# Tuning a nanobody against a Nostoc sugar ABC transporter permease

The target is a Nostoc sugar ABC transporter permease, possibly just one domain of it: MASTSNVQITIALQEPGLDDDELQDQTQRLLQQMLELDEVEDASLYREAEAPEGSKSLTGLAVGWLTTQVNAKNIKALMGFLGDRLGNKTIELEIESNGKKLKVKASSRQELEAAIEAAQKFVAG

The starting binder is a 115-residue nanobody: QVQLQESGGGLVQPGGSLRLSCAASGSLSNADVYGWYRQPPGKQREWVATIRRSGTAFYADSVKGRFAISRDNAKNTVYLQMNDLKPEDTAVYYCNALKGDDFSWGQGTQVTVSS

Co-folded model of the target and the binder:
């Protein structure tokens, strides 16, 4: 019997004033930081067969995007990690759990902390 | 100062194998994670593999089953064994280290897969 306790999170970073190379470097840094965490089951750069409207894709990768799989029991730890690392950045999160999706956007530390609380409640409920 | 030094790149035929090495020194010794990235001609640098201090490894889908990352913590060296190489694997391969807040890159080694 397979448990469906894993949660998929797609993270999009955006920071005004960064070019695509700088943004992708920050995204790669975040990927490595997440893969260090025992709580993360998997993570990778987001791939899309076609570039999303309004995004740049020079190699078939959406700039500033990554995805991760986290066991639901570890979502609070991951969200705390994101809050600690991304407090000054504009981000979008899409959290998928049990066929339901929550999409949040944060462009300040206060908004990010609120988005993290919403994500934790979403996964718990 | 150069603290990550890649080696082992070269020209190889499709289906062949190469083993890349990356020697870590100074403050990047015993990094929390090491990774391999690659930059194909005309494309952005893309993630290939990551390995924790514990030896737990993660791979991009495009290389799963063909590449194996490993690390020798006593020698502060990380390896990438690349098997069943394809023309699409042609790229400059970069070693990467994350240790605390230090996120650093090597200078790269060229891998060319061509008949």
């Amino acid at each position: 019997m397979a448990s469906t306790s894993n949660v998929q999170i797609t993270i999009a970073l955006q920071e005004p004033g960064l070019d695509d190379d700088e943004l992708q470097d920050q995204t790669q840094r975040l990927l490595q930081q997440m893969l260090e965490l025992d709580e993360v089951e998997d993570a990778s750069l987001y791939r899309e067969a076609e570039a999303p409207e309004g995004s740049k894709s020079l190699t078939g990768l959406a700039v500033g995007w990554l995805t991760t799989q986290v066991n639901a029991k570890n979502i609070k730890a991951l969200m705390g990690f994101l809050g600690d690392r991304l407090g000054n950045k504009t981000i979008e999160l899409e959290i998928e759990s049990n066929g339901k999706k929550l999409k949040v956007k944060a462009s300040s530390r206060q908004e990010l902390e609120a988005a993290i609380e919403a994500a934790q409640k979403f996964v718990a409920g | 100062q150069v603290q990550l030094q890649e080696s082992g790149g070269g020209l190889v035929q499709p289906g062949g194998s190469l083993r890349l090495s990356c020697a870590a020194s100074g403050s990047l010794s015993n990094a929390d994670v090491y990774g391999w990235y690659r930059q194909p001609p005309g494309k952005q640098r893309e993630w290939v593999a990551t390995i924790r201090r514990s030896g737990t490894a993660f791979y991009a889908d495009s290389v799963k089953g063909r590449f194996a990352i490993s690390r020798d913590n006593a020698k502060n060296t990380v390896y990438l064994q690349m098997n069943d190489l394809k023309p699409e694997d042609t790229a400059v391969y970069y070693c990467n280290a994350l240790k605390g807040d230090d996120f650093s890159w090597g200078q790269g080694t060229q891998v060319t897969v061509s008949s």

The site is largely helical, with polar target residues Asp25, Gln28, Arg29, Gln32 and Glu36 around hydrophobic Leu31 and Leu35. An adjoining target loop carries Leu37, Asp38 and Val40. The nanobody meets this surface with both its framework and its variable loops, CDR1 to CDR3. Numbering is sequential along each chain and follows no antibody scheme.

Every structure and every change in binding described here is computed, not measured. Each round makes substitutions in the baseline, the best design so far.

## Round 1: p.Asp32Asn + p.Arg52Lys

Asp32 in CDR1 lies against the like-charged target Glu36. Arg52 in CDR2 hydrogen-bonds to the backbone of target Leu35 and Leu37 and forms a salt bridge with Asp38. What is your best estimate: does this pair strengthen, weaken or preserve binding?

Result: It weakens binding, by this estimate, and the baseline stays. Asn32 hydrogen-bonds to target Glu36. Lys52 keeps the salt bridge but loses the backbone bonds, which may be the cost, although the substitutions are not tested separately.

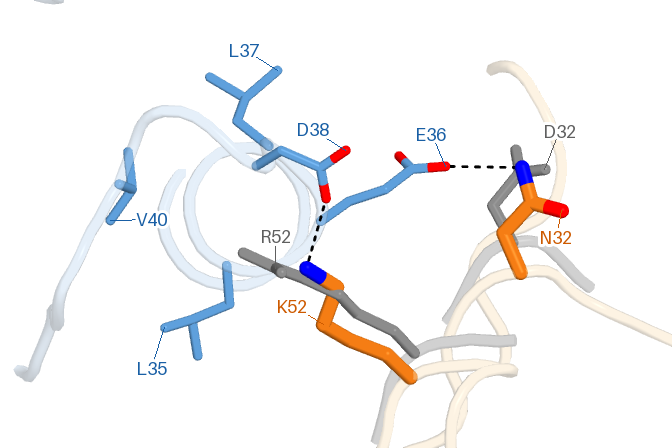
Substitutions p.Asp32Asn + p.Arg52Lys near target Leu35 to Asp38, with old side chains gray, new ones orange and target residues blue. Dashes in these pictures mark polar contacts in a single prediction; the text counts only contacts that most of the models share.

## Round 2: p.Arg52Phe

An aromatic ring replaces the arginine that bonds to the target backbone and Asp38. What's the likely effect?

Result: Likely a large loss in binding, with no reliable bound arrangement. Phenylalanine's side chain offers neither charge nor hydrogen-bond donors, so it probably cannot hold the target loop.

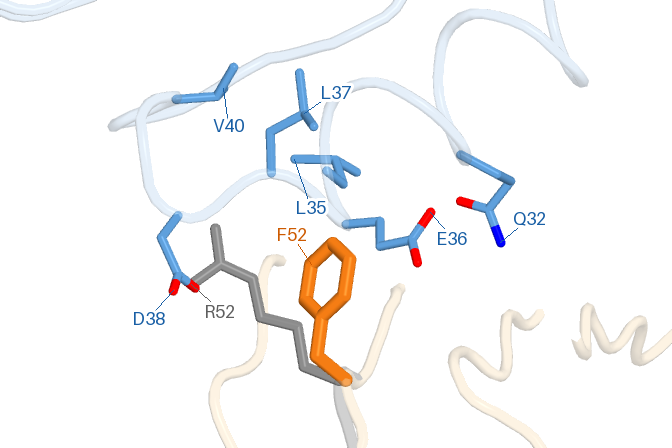
Substitution p.Arg52Phe, laid onto the earlier pose, near target Leu35, Leu37 and Asp38.

## Round 3: p.Arg52His + p.Leu98Ile

Histidine replaces the loop-binding Arg52, while Leu98 in CDR3, resting on target Gln32 and Gln33, becomes its isomer. Statement: this pair would impair recognition of the target. True?

Result: True, predicted recognition is severely impaired, and the binder cannot be placed with confidence. Histidine is shorter than arginine and mostly neutral, a plausible cause, but Ile98 may contribute.

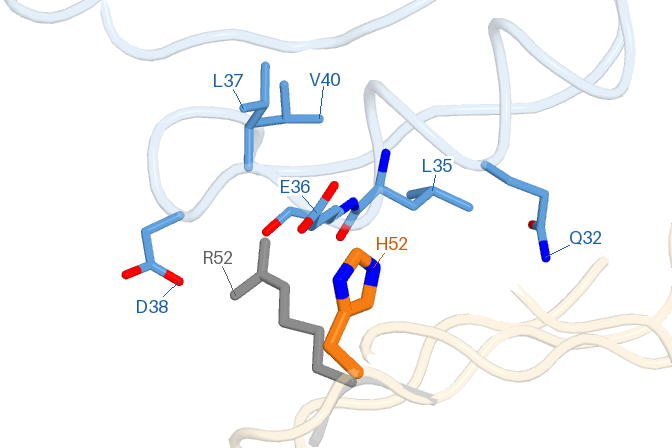
Substitution p.Arg52His, laid onto the earlier pose, near target Leu35, Leu37 and Asp38.

## Round 4: p.Arg52Leu + p.Phe103Tyr

Leucine replaces Arg52 beside the target loop. Phe103 in CDR3, lying against target Gln28, Arg29 and Gln32, gains a hydroxyl. If we make both substitutions, do we lose affinity?

Result: Yes, predicted affinity falls sharply, and no dependable complex emerges. Leucine cannot supply arginine's polar bonds, which may be explanation enough.

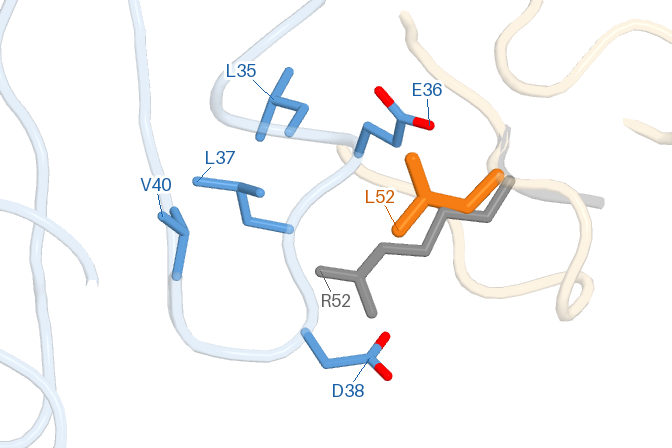
Substitution p.Arg52Leu, laid onto the earlier pose, near target Leu35 to Asp38.

## Round 5: p.Thr50Asn + p.Arg52Lys

Thr50 in CDR2 hydrogen-bonds to target Gln32 and touches Leu35. It becomes asparagine, with lysine again facing the target loop. For binding, is this an upgrade or a downgrade?

Result: A large predicted downgrade, with the binder's position uncertain. Lys52 appears in the milder loss of round 1, so losing threonine's fit may add harm.

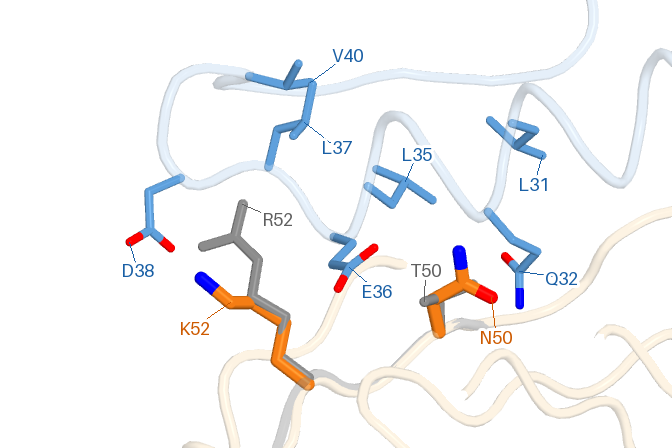
Substitutions p.Thr50Asn + p.Arg52Lys, laid onto the earlier pose, near target Gln32, Leu35 and Asp38.

## Round 6: p.Phe58Tyr + p.Leu98Ser

Phe58 in CDR2 rests on target Leu35, and the binder's Leu98 covers target Gln32 and Gln33. Would you estimate that more polar replacements strengthen, weaken or preserve binding?

Result: They weaken it greatly, by this estimate, leaving no trustworthy pose. Poorer nonpolar packing at either position could be responsible.

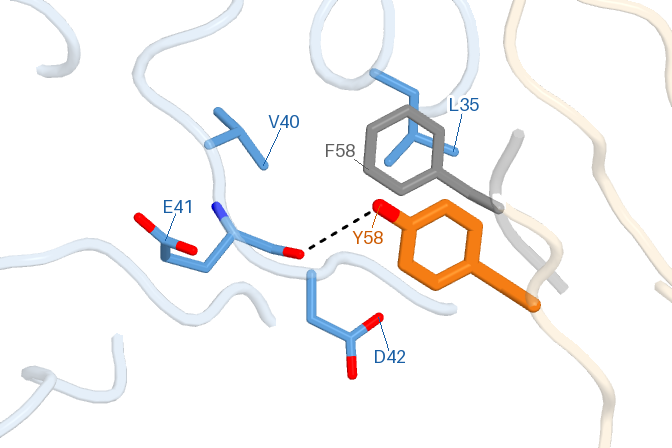
Substitution p.Phe58Tyr near target Leu35 and Val40 to Asp42.

## Round 7: p.Ser29Ala + p.Asp32Gly

In CDR1, Ser29 has no lasting target contact, while Asp32 sits against target Glu36. What's the likely effect of shrinking both?

Result: Likely a gain in binding, and both substitutions enter the baseline. Ala29 still makes no steady contact, and Gly32 only grazes target Glu36. Relief of repulsion between the acids is a reasonable inference, though neither substitution is isolated.

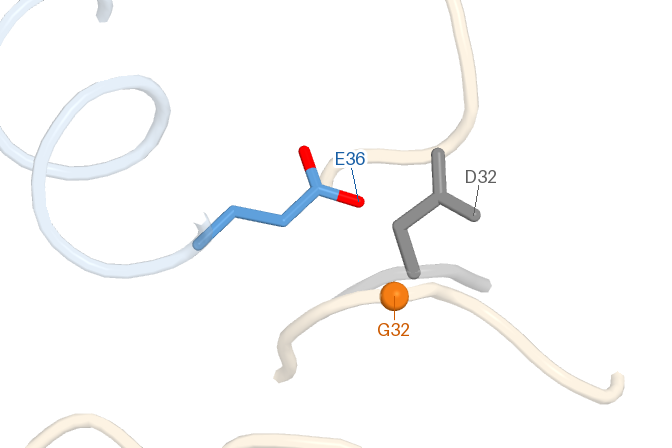
Substitution p.Asp32Gly beside target Glu36.

## Round 8: p.Phe58Leu + p.Leu98Gln

In this baseline, Phe58 touches target Leu35 and Asp42, while the binder's Leu98 still meets target Gln32 and Gln33. Statement: this pair would impair recognition. True?

Result: True, modelled recognition suffers badly. The binder shifts, with Leu58 brushing target Arg29 and Gln98 landing on target Asp21, Gln24 and Asp25. Framework Arg45 loses its bonds to target Gln28, and framework Trp47 leaves target Leu31. The original pair may help keep the binder aligned along the helix.

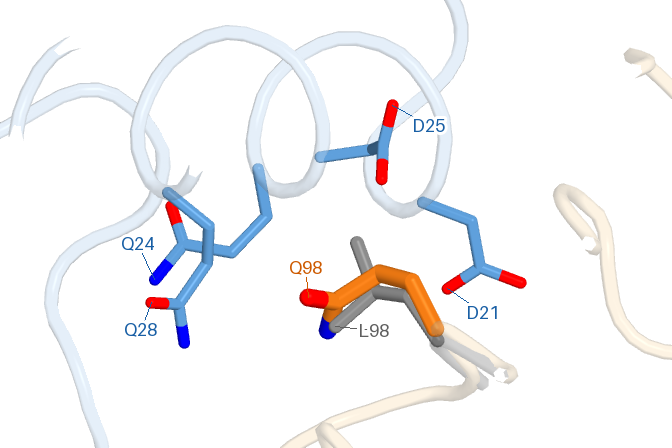
Substitution p.Leu98Gln, with the old binder laid onto the new pose, near target Asp21, Gln24, Asp25 and Gln28.

## Round 9: p.Phe58Arg + p.Leu98Glu

The same hydrophobic residues, covering target Leu35 and Gln32 respectively, now become charged. Do we lose affinity?

Result: Yes, computed affinity drops steeply, and no convincing pose is found. Burying charge at these packing positions is probably costly, even with target Asp42 near binder position 58.

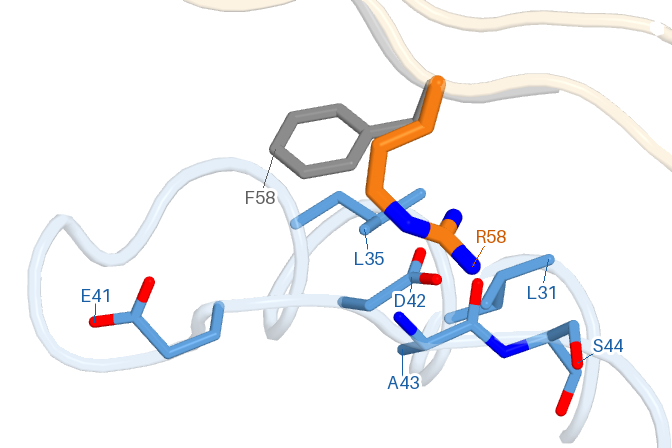
Substitution p.Phe58Arg, laid onto the earlier pose, near target Leu31, Leu35 and Asp42.

## Round 10: p.Arg52Tyr + p.Phe58Ile

Arg52 now bonds to the backbone of target Leu35, Leu37 and Val40 and pairs with Asp38. The binder's Phe58 lies on target Leu35 and Asp42. Is replacing both an upgrade or a downgrade?

Result: A large downgrade in predicted binding, without a reliable pose. Tyrosine probably cannot reproduce arginine's bonding, and isoleucine may cover less than the ring does.

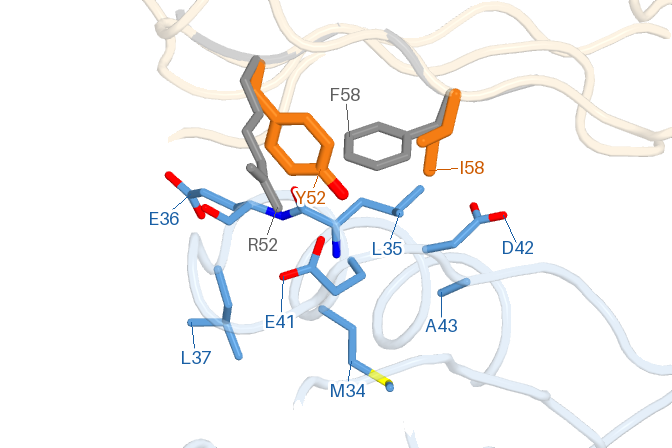
Substitutions p.Arg52Tyr + p.Phe58Ile, laid onto the earlier pose, near target Leu35, Leu37 and Asp42.

## Round 11: p.Gly32His + p.Phe58Val

The binder's Gly32, scarcely reaching target Glu36, grows, while Phe58, on target Leu35 and Asp42, shrinks. By your estimate, is binding strengthened, weakened or preserved?

Result: Much weakened, by this estimate, with the complex left uncertain. Valine may be too small to replace the ring, though histidine could also disturb CDR1.

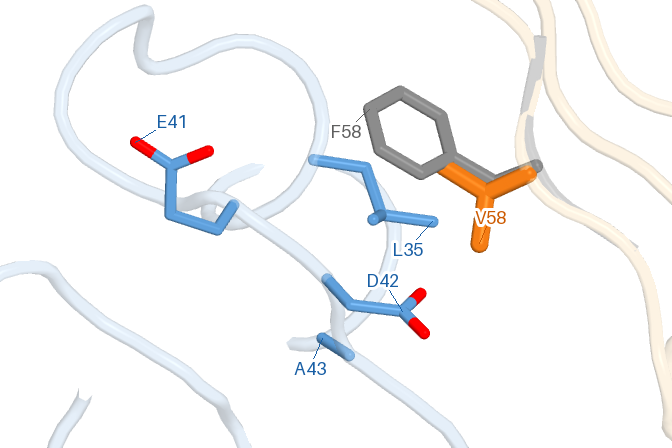
Substitution p.Phe58Val, laid onto the earlier pose, near target Leu35 and Asp42.

## Round 12: p.Leu98Asn + p.Asp101Tyr

In CDR3, Leu98 contacts target Gln32 and Gln33, and Asp101 bonds through its backbone to target Arg29. What's the likely effect of changing both?

Result: Likely a large loss in binding. Asn98 touches target Gln32 and hydrogen-bonds to Glu36, while Tyr101 skims target Arg85. The pose moves, breaking framework contacts with target Asp25, Gln28 and Leu35, which probably outweighs the new bond.

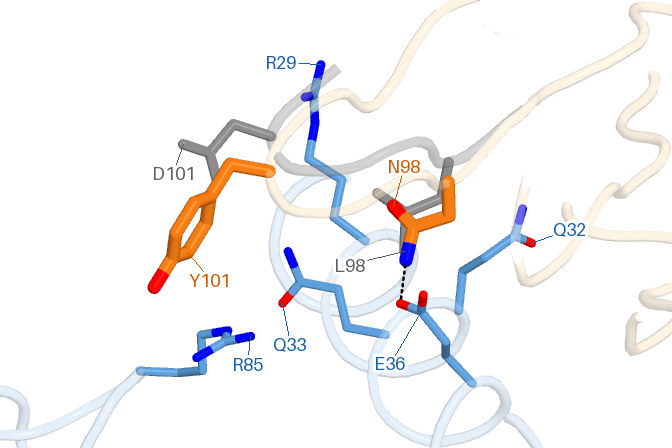
Substitutions p.Leu98Asn + p.Asp101Tyr near target Arg29, Gln32, Glu36 and Arg85.

## Round 13: p.Asn96Gln

Asn96 in CDR3 hydrogen-bonds to target Gln32, and glutamine extends the same amide by one carbon. Statement: this would impair recognition. True?

Result: True, recognition is predicted to be far poorer. Gln96 keeps the bond, but the binder's Leu98 leaves target Gln32, and framework Arg45 loses its side-chain bonds to target Asp25 and Gln28. New contacts with target Asp21 and Arg85 do not compensate. The extra length seems to push neighbouring contacts out of place.

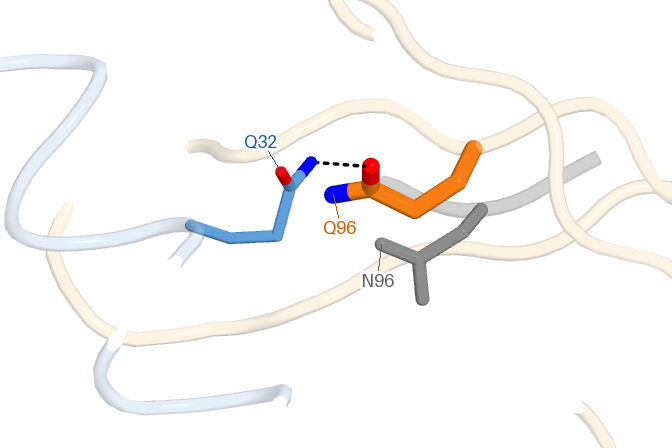
Substitution p.Asn96Gln beside target Gln32.

## Round 14: p.Asn96Gln + p.Leu98Ser

Asn96 and Leu98 both meet target Gln32. If we lengthen the first and shorten the second, do we lose affinity?

Result: Yes, expected affinity falls a long way. Gln96 touches target Gln32 without the hydrogen bond, and Ser98 hardly reaches it. Bonds form to target Glu36 and Arg85, but salt bridges to target Asp25 and Asp38 disappear. Making room nearby apparently does not rescue glutamine.

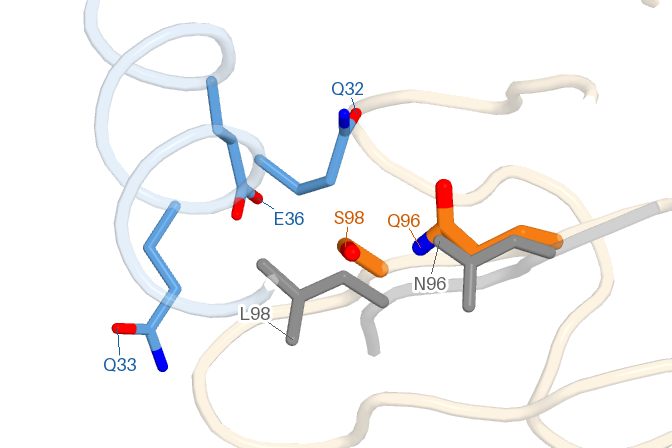
Substitutions p.Asn96Gln + p.Leu98Ser near target Gln32, Gln33 and Glu36.

## Round 15: p.Gly35Asn + p.Phe103Tyr

Gly35 in CDR1 lies just within reach of target Gln32, and the binder's Phe103 leans on target Gln28, Arg29 and Gln32. Is enlarging both an upgrade or a downgrade?

Result: A large computed downgrade, with no settled pose. Asn35 may crowd target Gln32, but Tyr103 also appears in the loss of round 4, so the cause remains open.

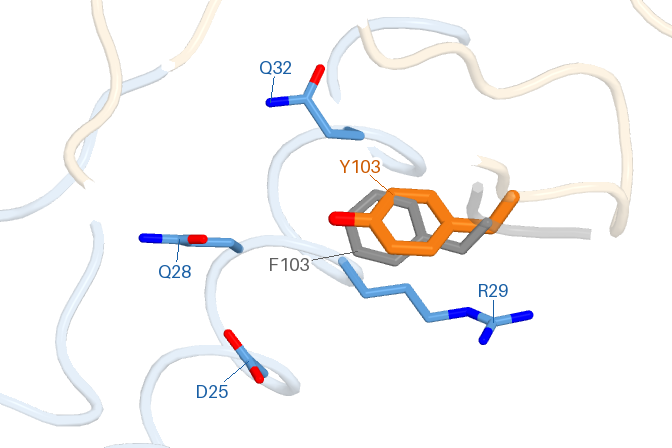
Substitution p.Phe103Tyr near target Asp25, Gln28, Arg29 and Gln32.

## Round 16: p.Val33Met

Val33 in CDR1 sits against target Glu36. Would you estimate that the longer methionine strengthens, weakens or preserves binding?

Result: It weakens binding greatly, by this estimate. There is no dependable pose to inspect, but the space may suit only a compact side chain.

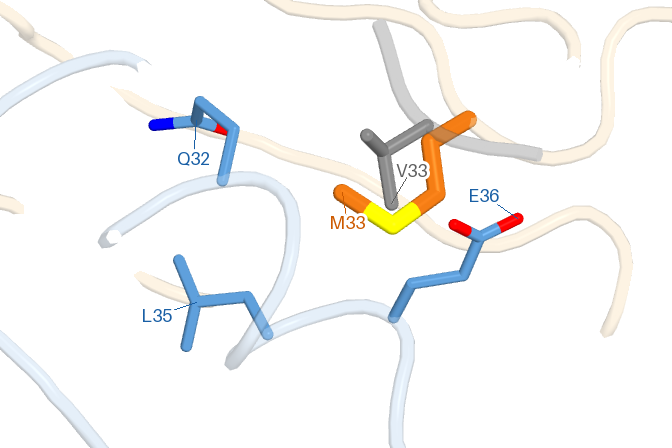
Substitution p.Val33Met near target Gln32, Leu35 and Glu36.

## Round 17: p.Phe103Glu

An acid replaces the CDR3 ring that lies across target Gln28, Arg29 and Gln32. What's the likely effect?

Result: Likely a gain in binding, and Glu103 joins the baseline. It stays against target Arg29 and forms a salt bridge with it, the probable source of the gain. The backbones of binder Trp47 and Gly100 also gain bonds to target Gln28 and Glu36, respectively. In exchange, framework Tyr37 leaves target Gln32, and framework Arg45 loses its side-chain bonds.

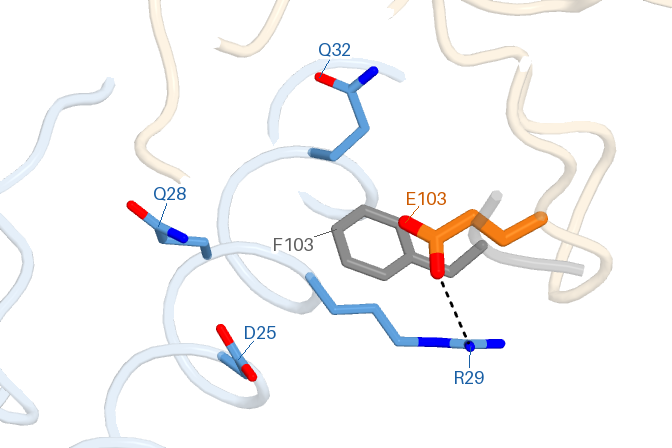
Substitution p.Phe103Glu near target Asp25, Gln28, Arg29 and Gln32.

## Round 18: p.Ala31Ile + p.Lys99Arg

Ala31 in CDR1 makes no consistent target contact, and Lys99 in CDR3 only brushes target Glu36. Statement: this pair would impair recognition. True?

Result: Not true; predicted recognition improves, and both are kept. Ile31 still lacks a steady contact and Arg99 remains marginal, so the contacts do not explain the gain.

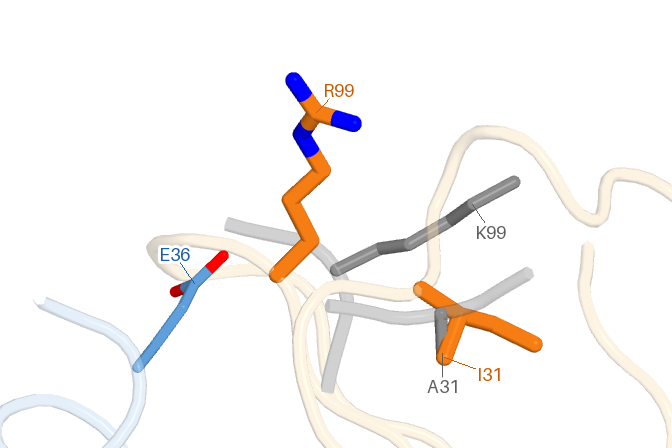
Substitutions p.Ala31Ile + p.Lys99Arg with target Glu36.

## The final design

The best design carries p.Ser29Ala + p.Ala31Ile + p.Asp32Gly + p.Lys99Arg + p.Phe103Glu. It is predicted to bind far better than the start, with a confidently modelled interface.

Final sequence: QVQLQESGGGLVQPGGSLRLSCAASGSLANIGVYGWYRQPPGKQREWVATIRRSGTAFYADSVKGRFAISRDNAKNTVYLQMNDLKPEDTAVYYCNALRGDDESWGQGTQVTVSS

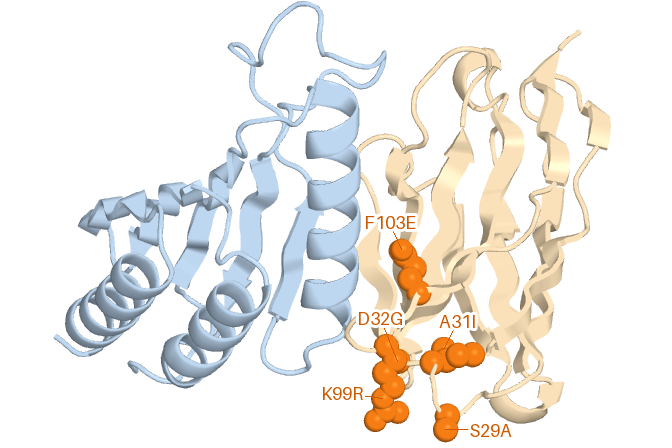
The final complex, with the target pale blue, the binder pale orange and side chains that differ from the start as orange spheres.

## What this target wants from a binder

The predictions favor arginine at binder position 52, donating hydrogen bonds to the backbone of target Leu35, Leu37 and Val40. Charge alone seems insufficient: both lysine variants fare worse, and the final interface keeps the backbone bonds without a clear salt bridge to target Asp38.

Around target Gln32, they favor the binder's short polar Thr50 and Asn96, compact Val33 and hydrophobic Leu98. Binder Phe58 and the untested framework Trp47 give target Leu35 an aromatic cover. The evidence for positions 50, 58 and 98 comes only from paired substitutions.

At the edges, they favor glutamate at binder position 103, opposite target Arg29, and possibly glycine in place of the acid at position 32, opposite target Glu36. They argue against replacing Arg52, lengthening positions 33 or 96, swapping out Phe58 or making position 98 polar, even when the substitution looks conservative.